# Editing a minibinder against an mRNA interferase

This site on an mRNA interferase posed a mixed chemical problem: a helical minibinder of 76 residues had to cover nonpolar side chains on the target's strands while also accommodating nearby charges and polar loops that water would otherwise solvate.

Target sequence: MTMIVKRGDIFYADLSPVVGSEQGGIRPVVIIQNDIGNKYSPTVIVAAITSQINKAKLPTHVEISSIDYGLNKDSVVLLEQIRTLDKKRLKEKIGRMKDEDMALVDEALLISVGLHHR

Starting binder: MSLKEIKDTIAFLGVKPLSDKLISYMIKDLFVYRDELEEKYEKGMDKKEYEFKRDMINDMIKMLFEEKERIERARQ

Co-folded model of the target and the binder:
Amino acid sequence: MTMIVKRGDIFYADLSPVVGSEQGGIRPVVIIQNDIGNKYSPTVIVAAITSQINKAKLPTHVEISSIDYGLNKDSVVLLEQIRTLDKKRLKEKIGRMKDEDMALVDEALLISVGLHHR
Amino acid sequence: MSLKEIKDTIAFLGVKPLSDKLISYMIKDLFVYRDELEEKYEKGMDKKEYEFKRDMINDMIKMLFEEKERIERARQ
């Protein structure tokens, strides 16, 4: 295994097959799995990133800037679209989430899984 | 690059050598075309037309990533 995966990394990943409103094809994702799992598990947990910023906003959405991450367009991390993927689905590392954006991702994740107690 | 040019280039995978740089440019352009297609669907494009074009673009992206991996393996 030559690929190193850390929490907060952004990768292109193959999300197909999908159904309905799910995001499919090779798309950017952010790694949200803890780094022990990232090191030892054959799978990772990710959240989808989309450039479709015209969607109705949810408290599980985190907006991120294209300039910060080398993306084609300003994008949204979708913490309601969490998936477990085999590491083989990861294609190429694009970058790494800034700490301030990752803090927002952390908060959105808690909301998404029903664990927010603020 | 236009979708036609990218499609024509993909048709010759395995026949002509392609650089990593050209493949990366084609992938980036396909991401833009996919974004544009998604916007058109949100604005009322026919569902079957959308799905056909989406699947075609996603297939091209996948083929280009596979070719990029093949080239990288050959260098190692």

All structures and binding effects described here were computed, and only experiments could confirm them. Numbered residues belong to the binder unless assigned to the target.

## Variant 1: F to I at position 31, E to D at position 39

Initially, F31 lay against target Y12, and E39 formed a salt bridge with target K73. The edits were predicted to be helpful, giving a new running best. I31 touched target Y12 and P28, perhaps fitting better than the ring, while D39 met target Q52. I27, K28 and D29 gained contacts, although K62 lost its bridge to target D14.

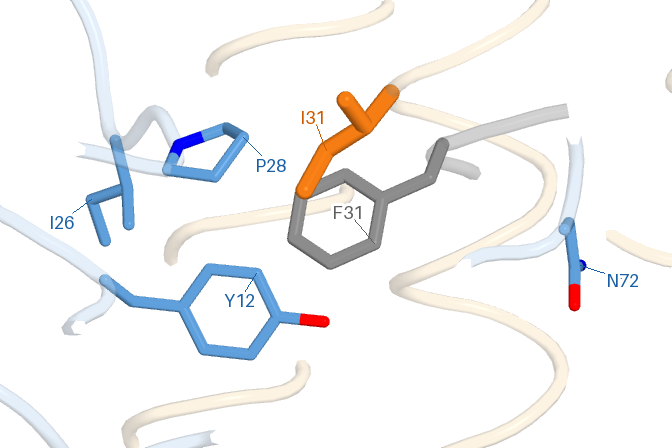
F to I at position 31 near target Y12 and P28, with old side chains gray, new orange and target residues blue. These views use one predicted model apiece and draw its polar contacts as dashes; the text follows the consensus of the predictions, so the two can differ.

## Variant 2: D to Q at position 35, I to K at position 61

D35 paired with target R27 and hydrogen-bonded to target S51; I61 rested on target I26. Predicted binding weakened greatly, and no reliable pose emerged. Neutralizing the aspartate or placing charge against a nonpolar surface could each explain this.

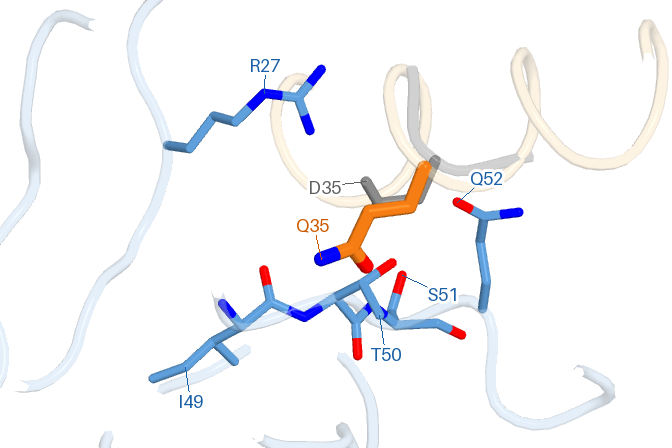
D to Q at position 35, overlaid on the earlier pose near target R27 and S51.

## Variant 3: R to K at position 34, D to E at position 35

R34 hydrogen-bonded to the backbone of target I26, beside D35's polar network. Although both charges were preserved, the pair was predicted to be very harmful. The binder could not be confidently placed, suggesting that side-chain geometry mattered beyond charge.

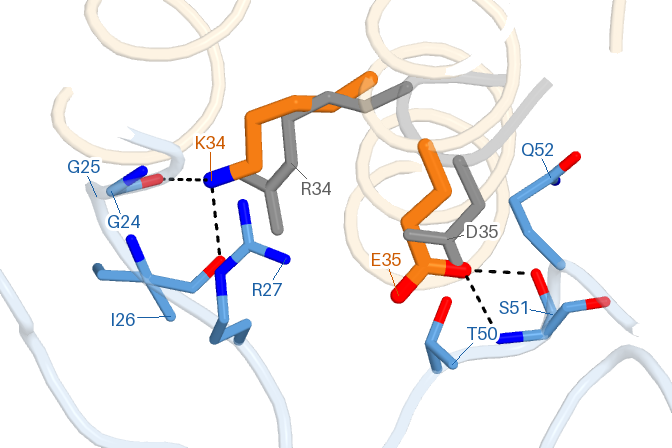
R to K at position 34 and D to E at position 35 near target I26, R27 and S51.

## Variant 4: D to E at position 39, R to D at position 54

D39 touched target Q52, whereas R54 had no steady partner. This variant was predicted to strengthen binding and became the running best. The restored E39 still touched target Q52, whose hydrogen bond passed from E42 to E38. Added negative charge may have suited this basic site.

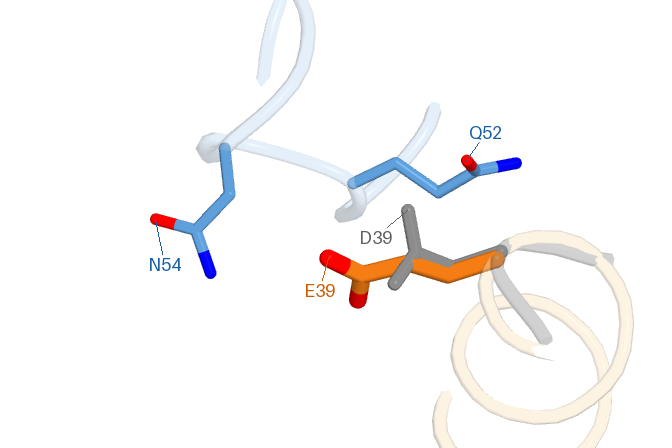
D to E at position 39 near target Q52 and N54.

## Variant 5: R to T at position 34, F to I at position 65

R34 held the target backbone, and F65 covered target Y12, I26 and K91. A large loss of binding was predicted. T34 lacked the backbone bond and I65 reached only target K91, losses that new contacts elsewhere apparently could not offset.

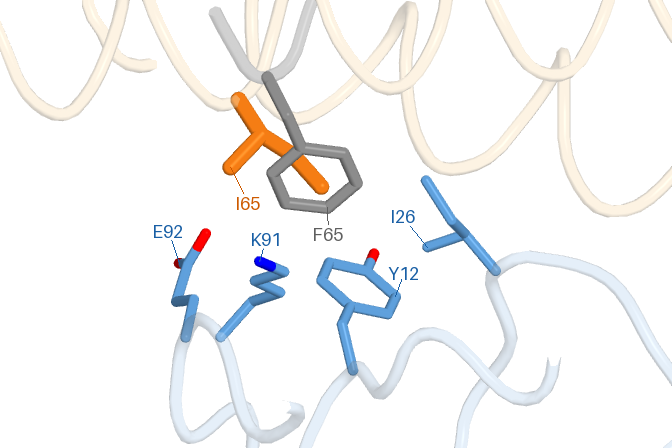
F to I at position 65 near target Y12, I26 and K91.

## Variant 6: D to H at position 29, E to I at 38, E to Q at 39, F to Y at 65

D29 bonded to target N72, E38 to target R27 and Q52; E39 touched that glutamine, and F65 covered the nonpolar patch. The combination was predicted to be very harmful. Y65 gained a hydrogen bond to target E92, but the pose shifted and the bonds at positions 29 and 38 vanished. Removing three acids was plausibly costly.

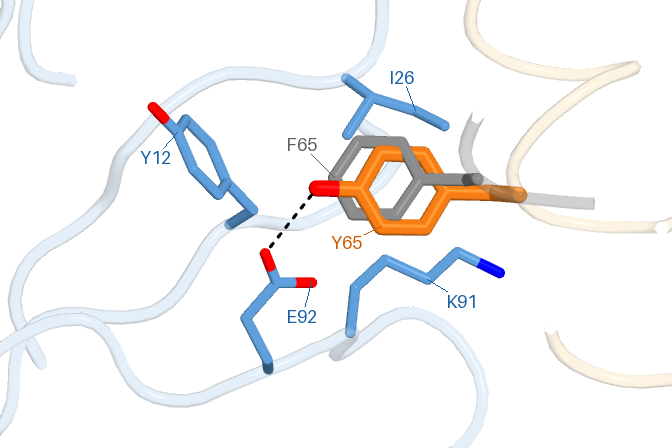
F to Y at position 65 near target I26, K91 and E92.

## Variant 7: Y to K at position 25, D to N at position 29

Y25 grazed target N72, to which D29 hydrogen-bonded. The edits were predicted to be harmless but offered no gain and were not kept. K25 had no steady partner and N29 only brushed target N72, suggesting that this bond contributed little.

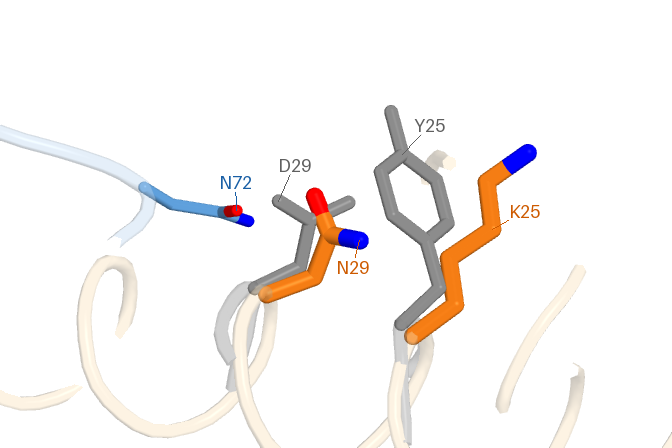
Y to K at position 25 and D to N at position 29 near target N72.

## Variant 8: V to T at position 15, Y to K at 25, D to N at 29, I to R at 71

V15 and I71 made no lasting target contact, while Y25 and D29 lay by target N72. Predicted binding strengthened, and all four edits were carried forward. N29 hydrogen-bonded to target N72, and E69 bridged to target K91. Comparison with variant 7 pointed to T15 or R71, though neither had contacts explaining the gain.

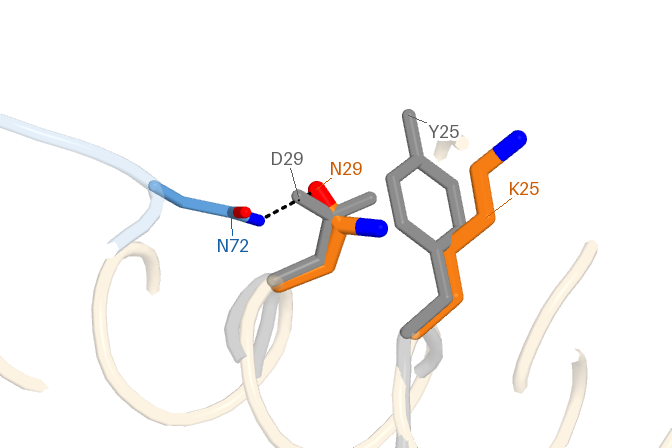
Y to K at position 25 and D to N at position 29 beside target N72.

## Variant 9: V to Q at position 32, E to Y at 38, E to Q at 39, E to L at 42

V32 and E39 touched target K73 and Q52, respectively; E38 and E42 bridged to target R27 and K55. These edits were predicted to weaken binding. Q32 added a hydrogen bond to target N72, probably too little to repay both lost salt bridges.

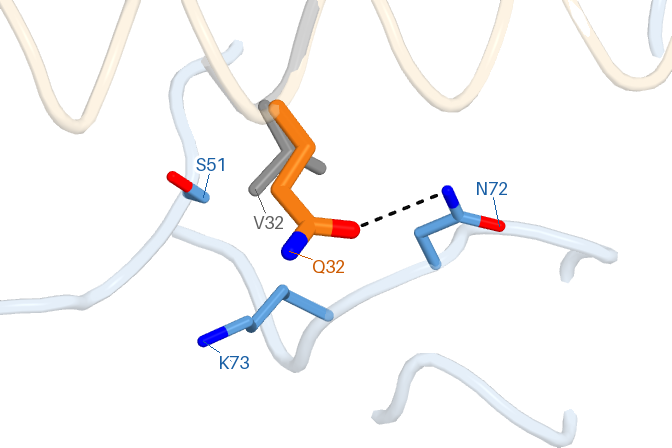
V to Q at position 32 near target N72 and K73.

## Variant 10: N to S at position 29, E to Q at 39, E to V at 42, K to R at 62

N29, E39 and E42 engaged target N72, Q52 and K55, respectively, while K62 grazed target I26. The predicted effect was harmful. Q39 kept its contact and R62 paired with target D14, but losing the bonds at positions 29 and 42 may have mattered more.

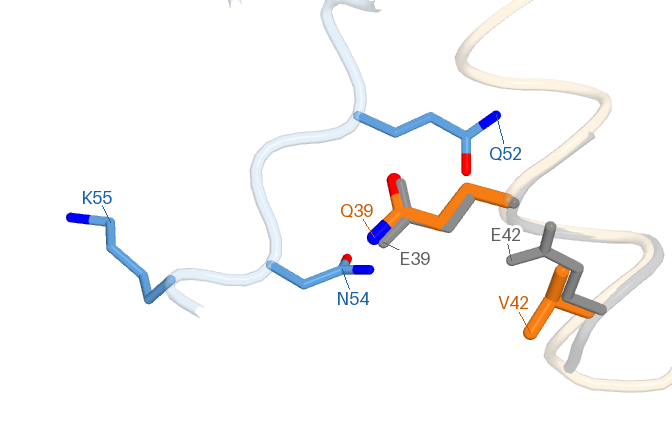
E to Q at position 39 and E to V at position 42 near target Q52 and K55.

## Variant 11: K to R at position 28, R to K at position 34

K28 and R34 bonded to the target backbone at G70 and I26. Swapping them was predicted to weaken binding sharply. R28 bonded to target N72 instead, while K34 remained near the positive target R27 without a backbone bond, possibly leaving repulsion uncompensated.

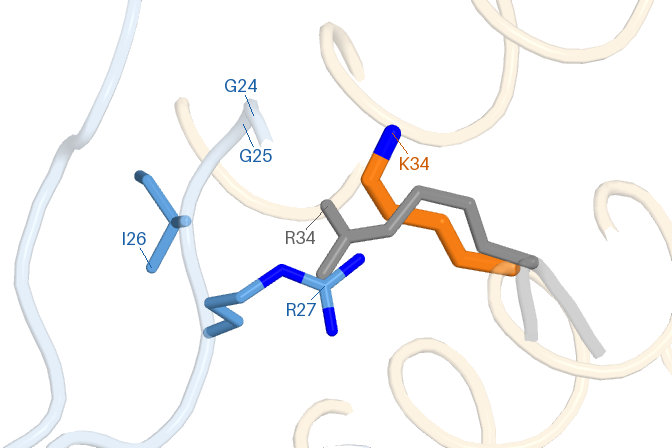
R to K at position 34 near target I26 and R27.

## Variant 12: K to R at position 28, D to L at position 35

K28 held the backbone of target G70, and D35 linked target R27, T50 and S51. The pair was predicted to be severely harmful, with no dependable pose. Leucine can make none of aspartate's side-chain bonds, a likely contributor.

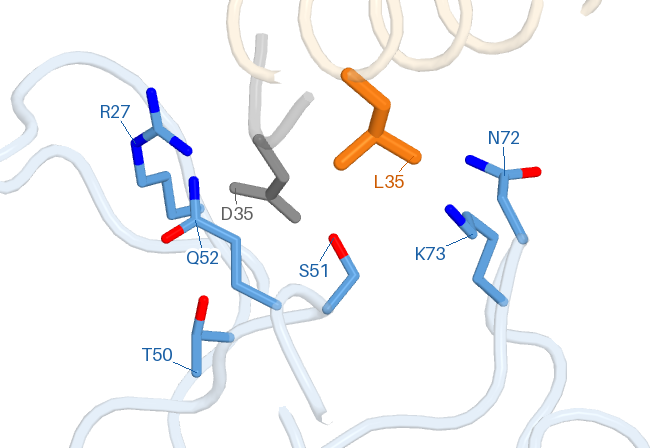
D to L at position 35 near target R27, T50 and S51.

## Variant 13: R to K at position 34, D to E at 35, F to L at 65, K to R at 68

R34 and D35 bonded around target R27, F65 covered the nonpolar patch, and K68 paired with target E92. Modelled binding fell steeply, leaving the pose uncertain. The first two edits, already seen in variant 3, may have sufficed.

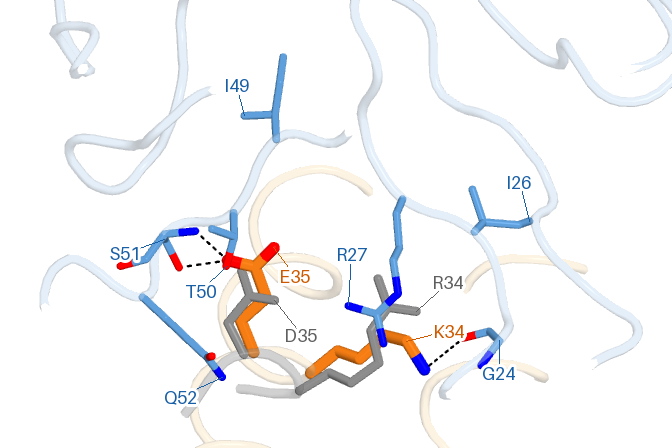
R to K at position 34 and D to E at position 35 beside target R27 and S51.

## Variant 14: I to W at position 31, R to D at 34, E to S at 42, K to Q at 68

I31 touched target Y12 and P28, R34 held the target backbone, and E42 and K68 bridged to target K55 and E92. Weaker binding was predicted. The backbone bond and both bridges disappeared, while W31 also reached target T50 and S51, perhaps cushioning the loss.

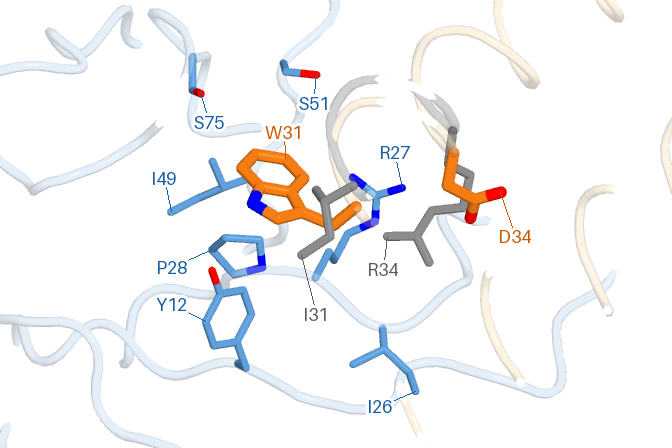
I to W at position 31 and R to D at position 34 near target Y12, R27 and P28.

## Variant 15: R to L at position 34, N to D at 58, F to Y at 65, K to R at 68

R34 and F65 both engaged target I26, N58 skimmed target G25, and K68 paired with target E92. The set was predicted to be very harmful. Without a trustworthy pose, the loss of R34's hydrogen bond was only a suspected cause.

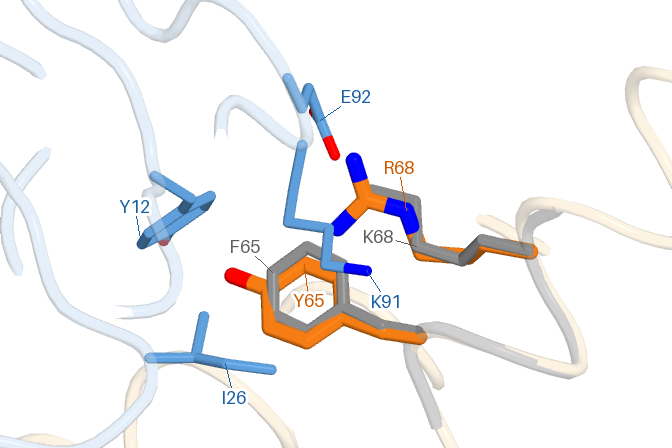
F to Y at position 65 and K to R at position 68, overlaid on the earlier pose near target K91 and E92.

## Variant 16: R to T at position 34, E to T at position 42

R34 bonded to target I26, and E42 to target K55. The threonines were predicted to weaken binding greatly. Neither kept its predecessor's bond, probably for lack of reach, and I31 lost contact with target P28.

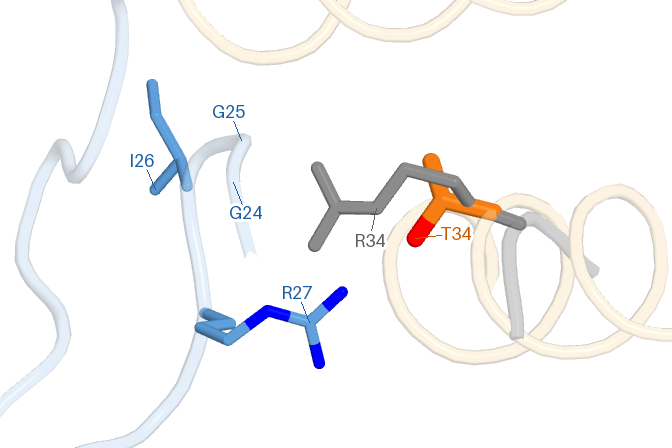
R to T at position 34 near target I26 and R27.

## Variant 17: E to H at position 39, I to M at position 61

E39 rested against target Q52, and I61 against target I26. Predicted binding was far weaker. Both contacts persisted, and although N29 lost its bond to target N72, the contacts did not explain so large a drop.

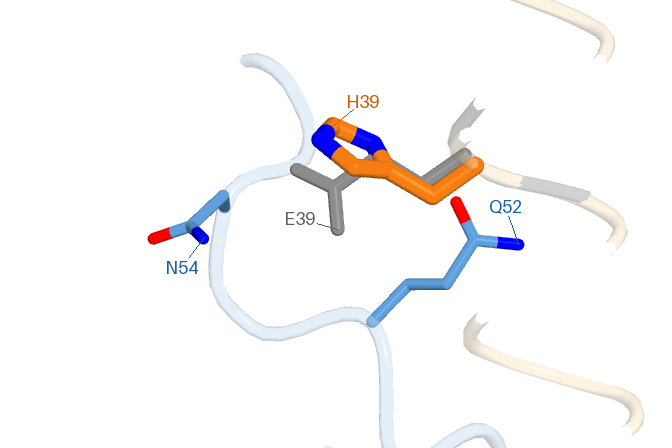
E to H at position 39 near target Q52 and N54.

## Variant 18: K to D at position 28, D to E at position 59

K28 bonded to the backbone of target G70; D59 had no steady partner. The edits were predicted to be harmful. E59 remained unengaged and D28 bonded to target N72 instead, while E38 lost its bridge to target R27, possibly the greater cost.

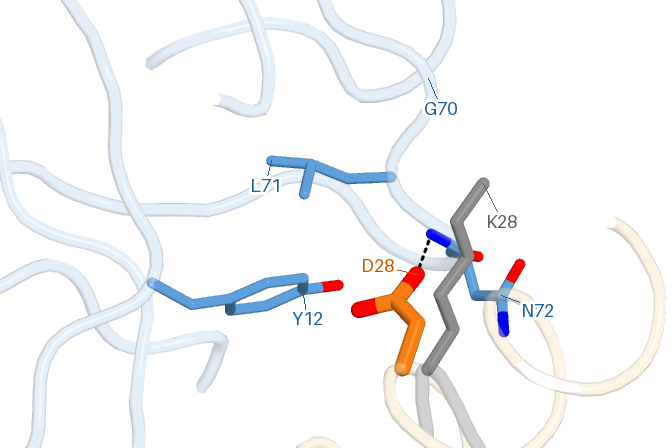
K to D at position 28 near target G70 and N72.

## The resulting design and the target's preferences

Variant 8 was the best overall, with a confidently modelled interface and far better predicted binding than the start. It carried T15, K25, N29, I31, D54 and R71.

Final sequence: MSLKEIKDTIAFLGTKPLSDKLISKMIKNLIVYRDELEEKYEKGMDKKEYEFKDDMINDMIKMLFEEKERRERARQ

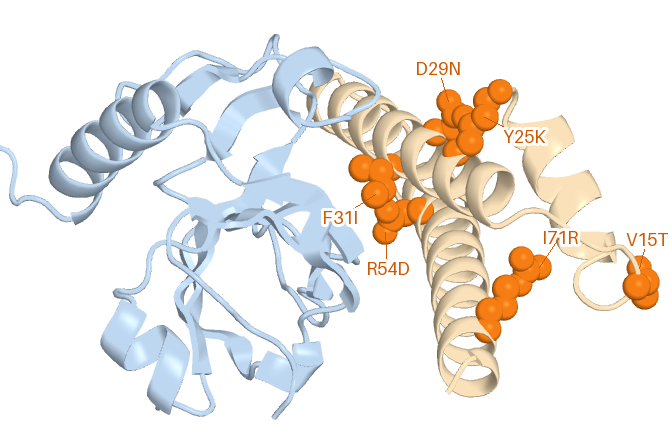
The final complex, with target pale blue, binder pale orange and side chains changed from the start as orange spheres.

The predictions favored a polar center on the binder's second helix: arginine at position 34 for the backbone of target I26, and aspartate at 35 for target R27, T50 and S51. Nonpolar I27, I31, I61 and F65 covered the patch around target Y12 and I26, while K28 and N29 bonded to target G70 and N72. Around these, E38, E42, E69 and K68 complemented target R27, K55, K91 and E92, respectively.

The predictions disfavored replacing R34 or D35, even with the same charge, as well as altering F65 or stripping the acids at positions 38 and 42. Because every variant combined edits, these preferences remained inferences from recurring patterns.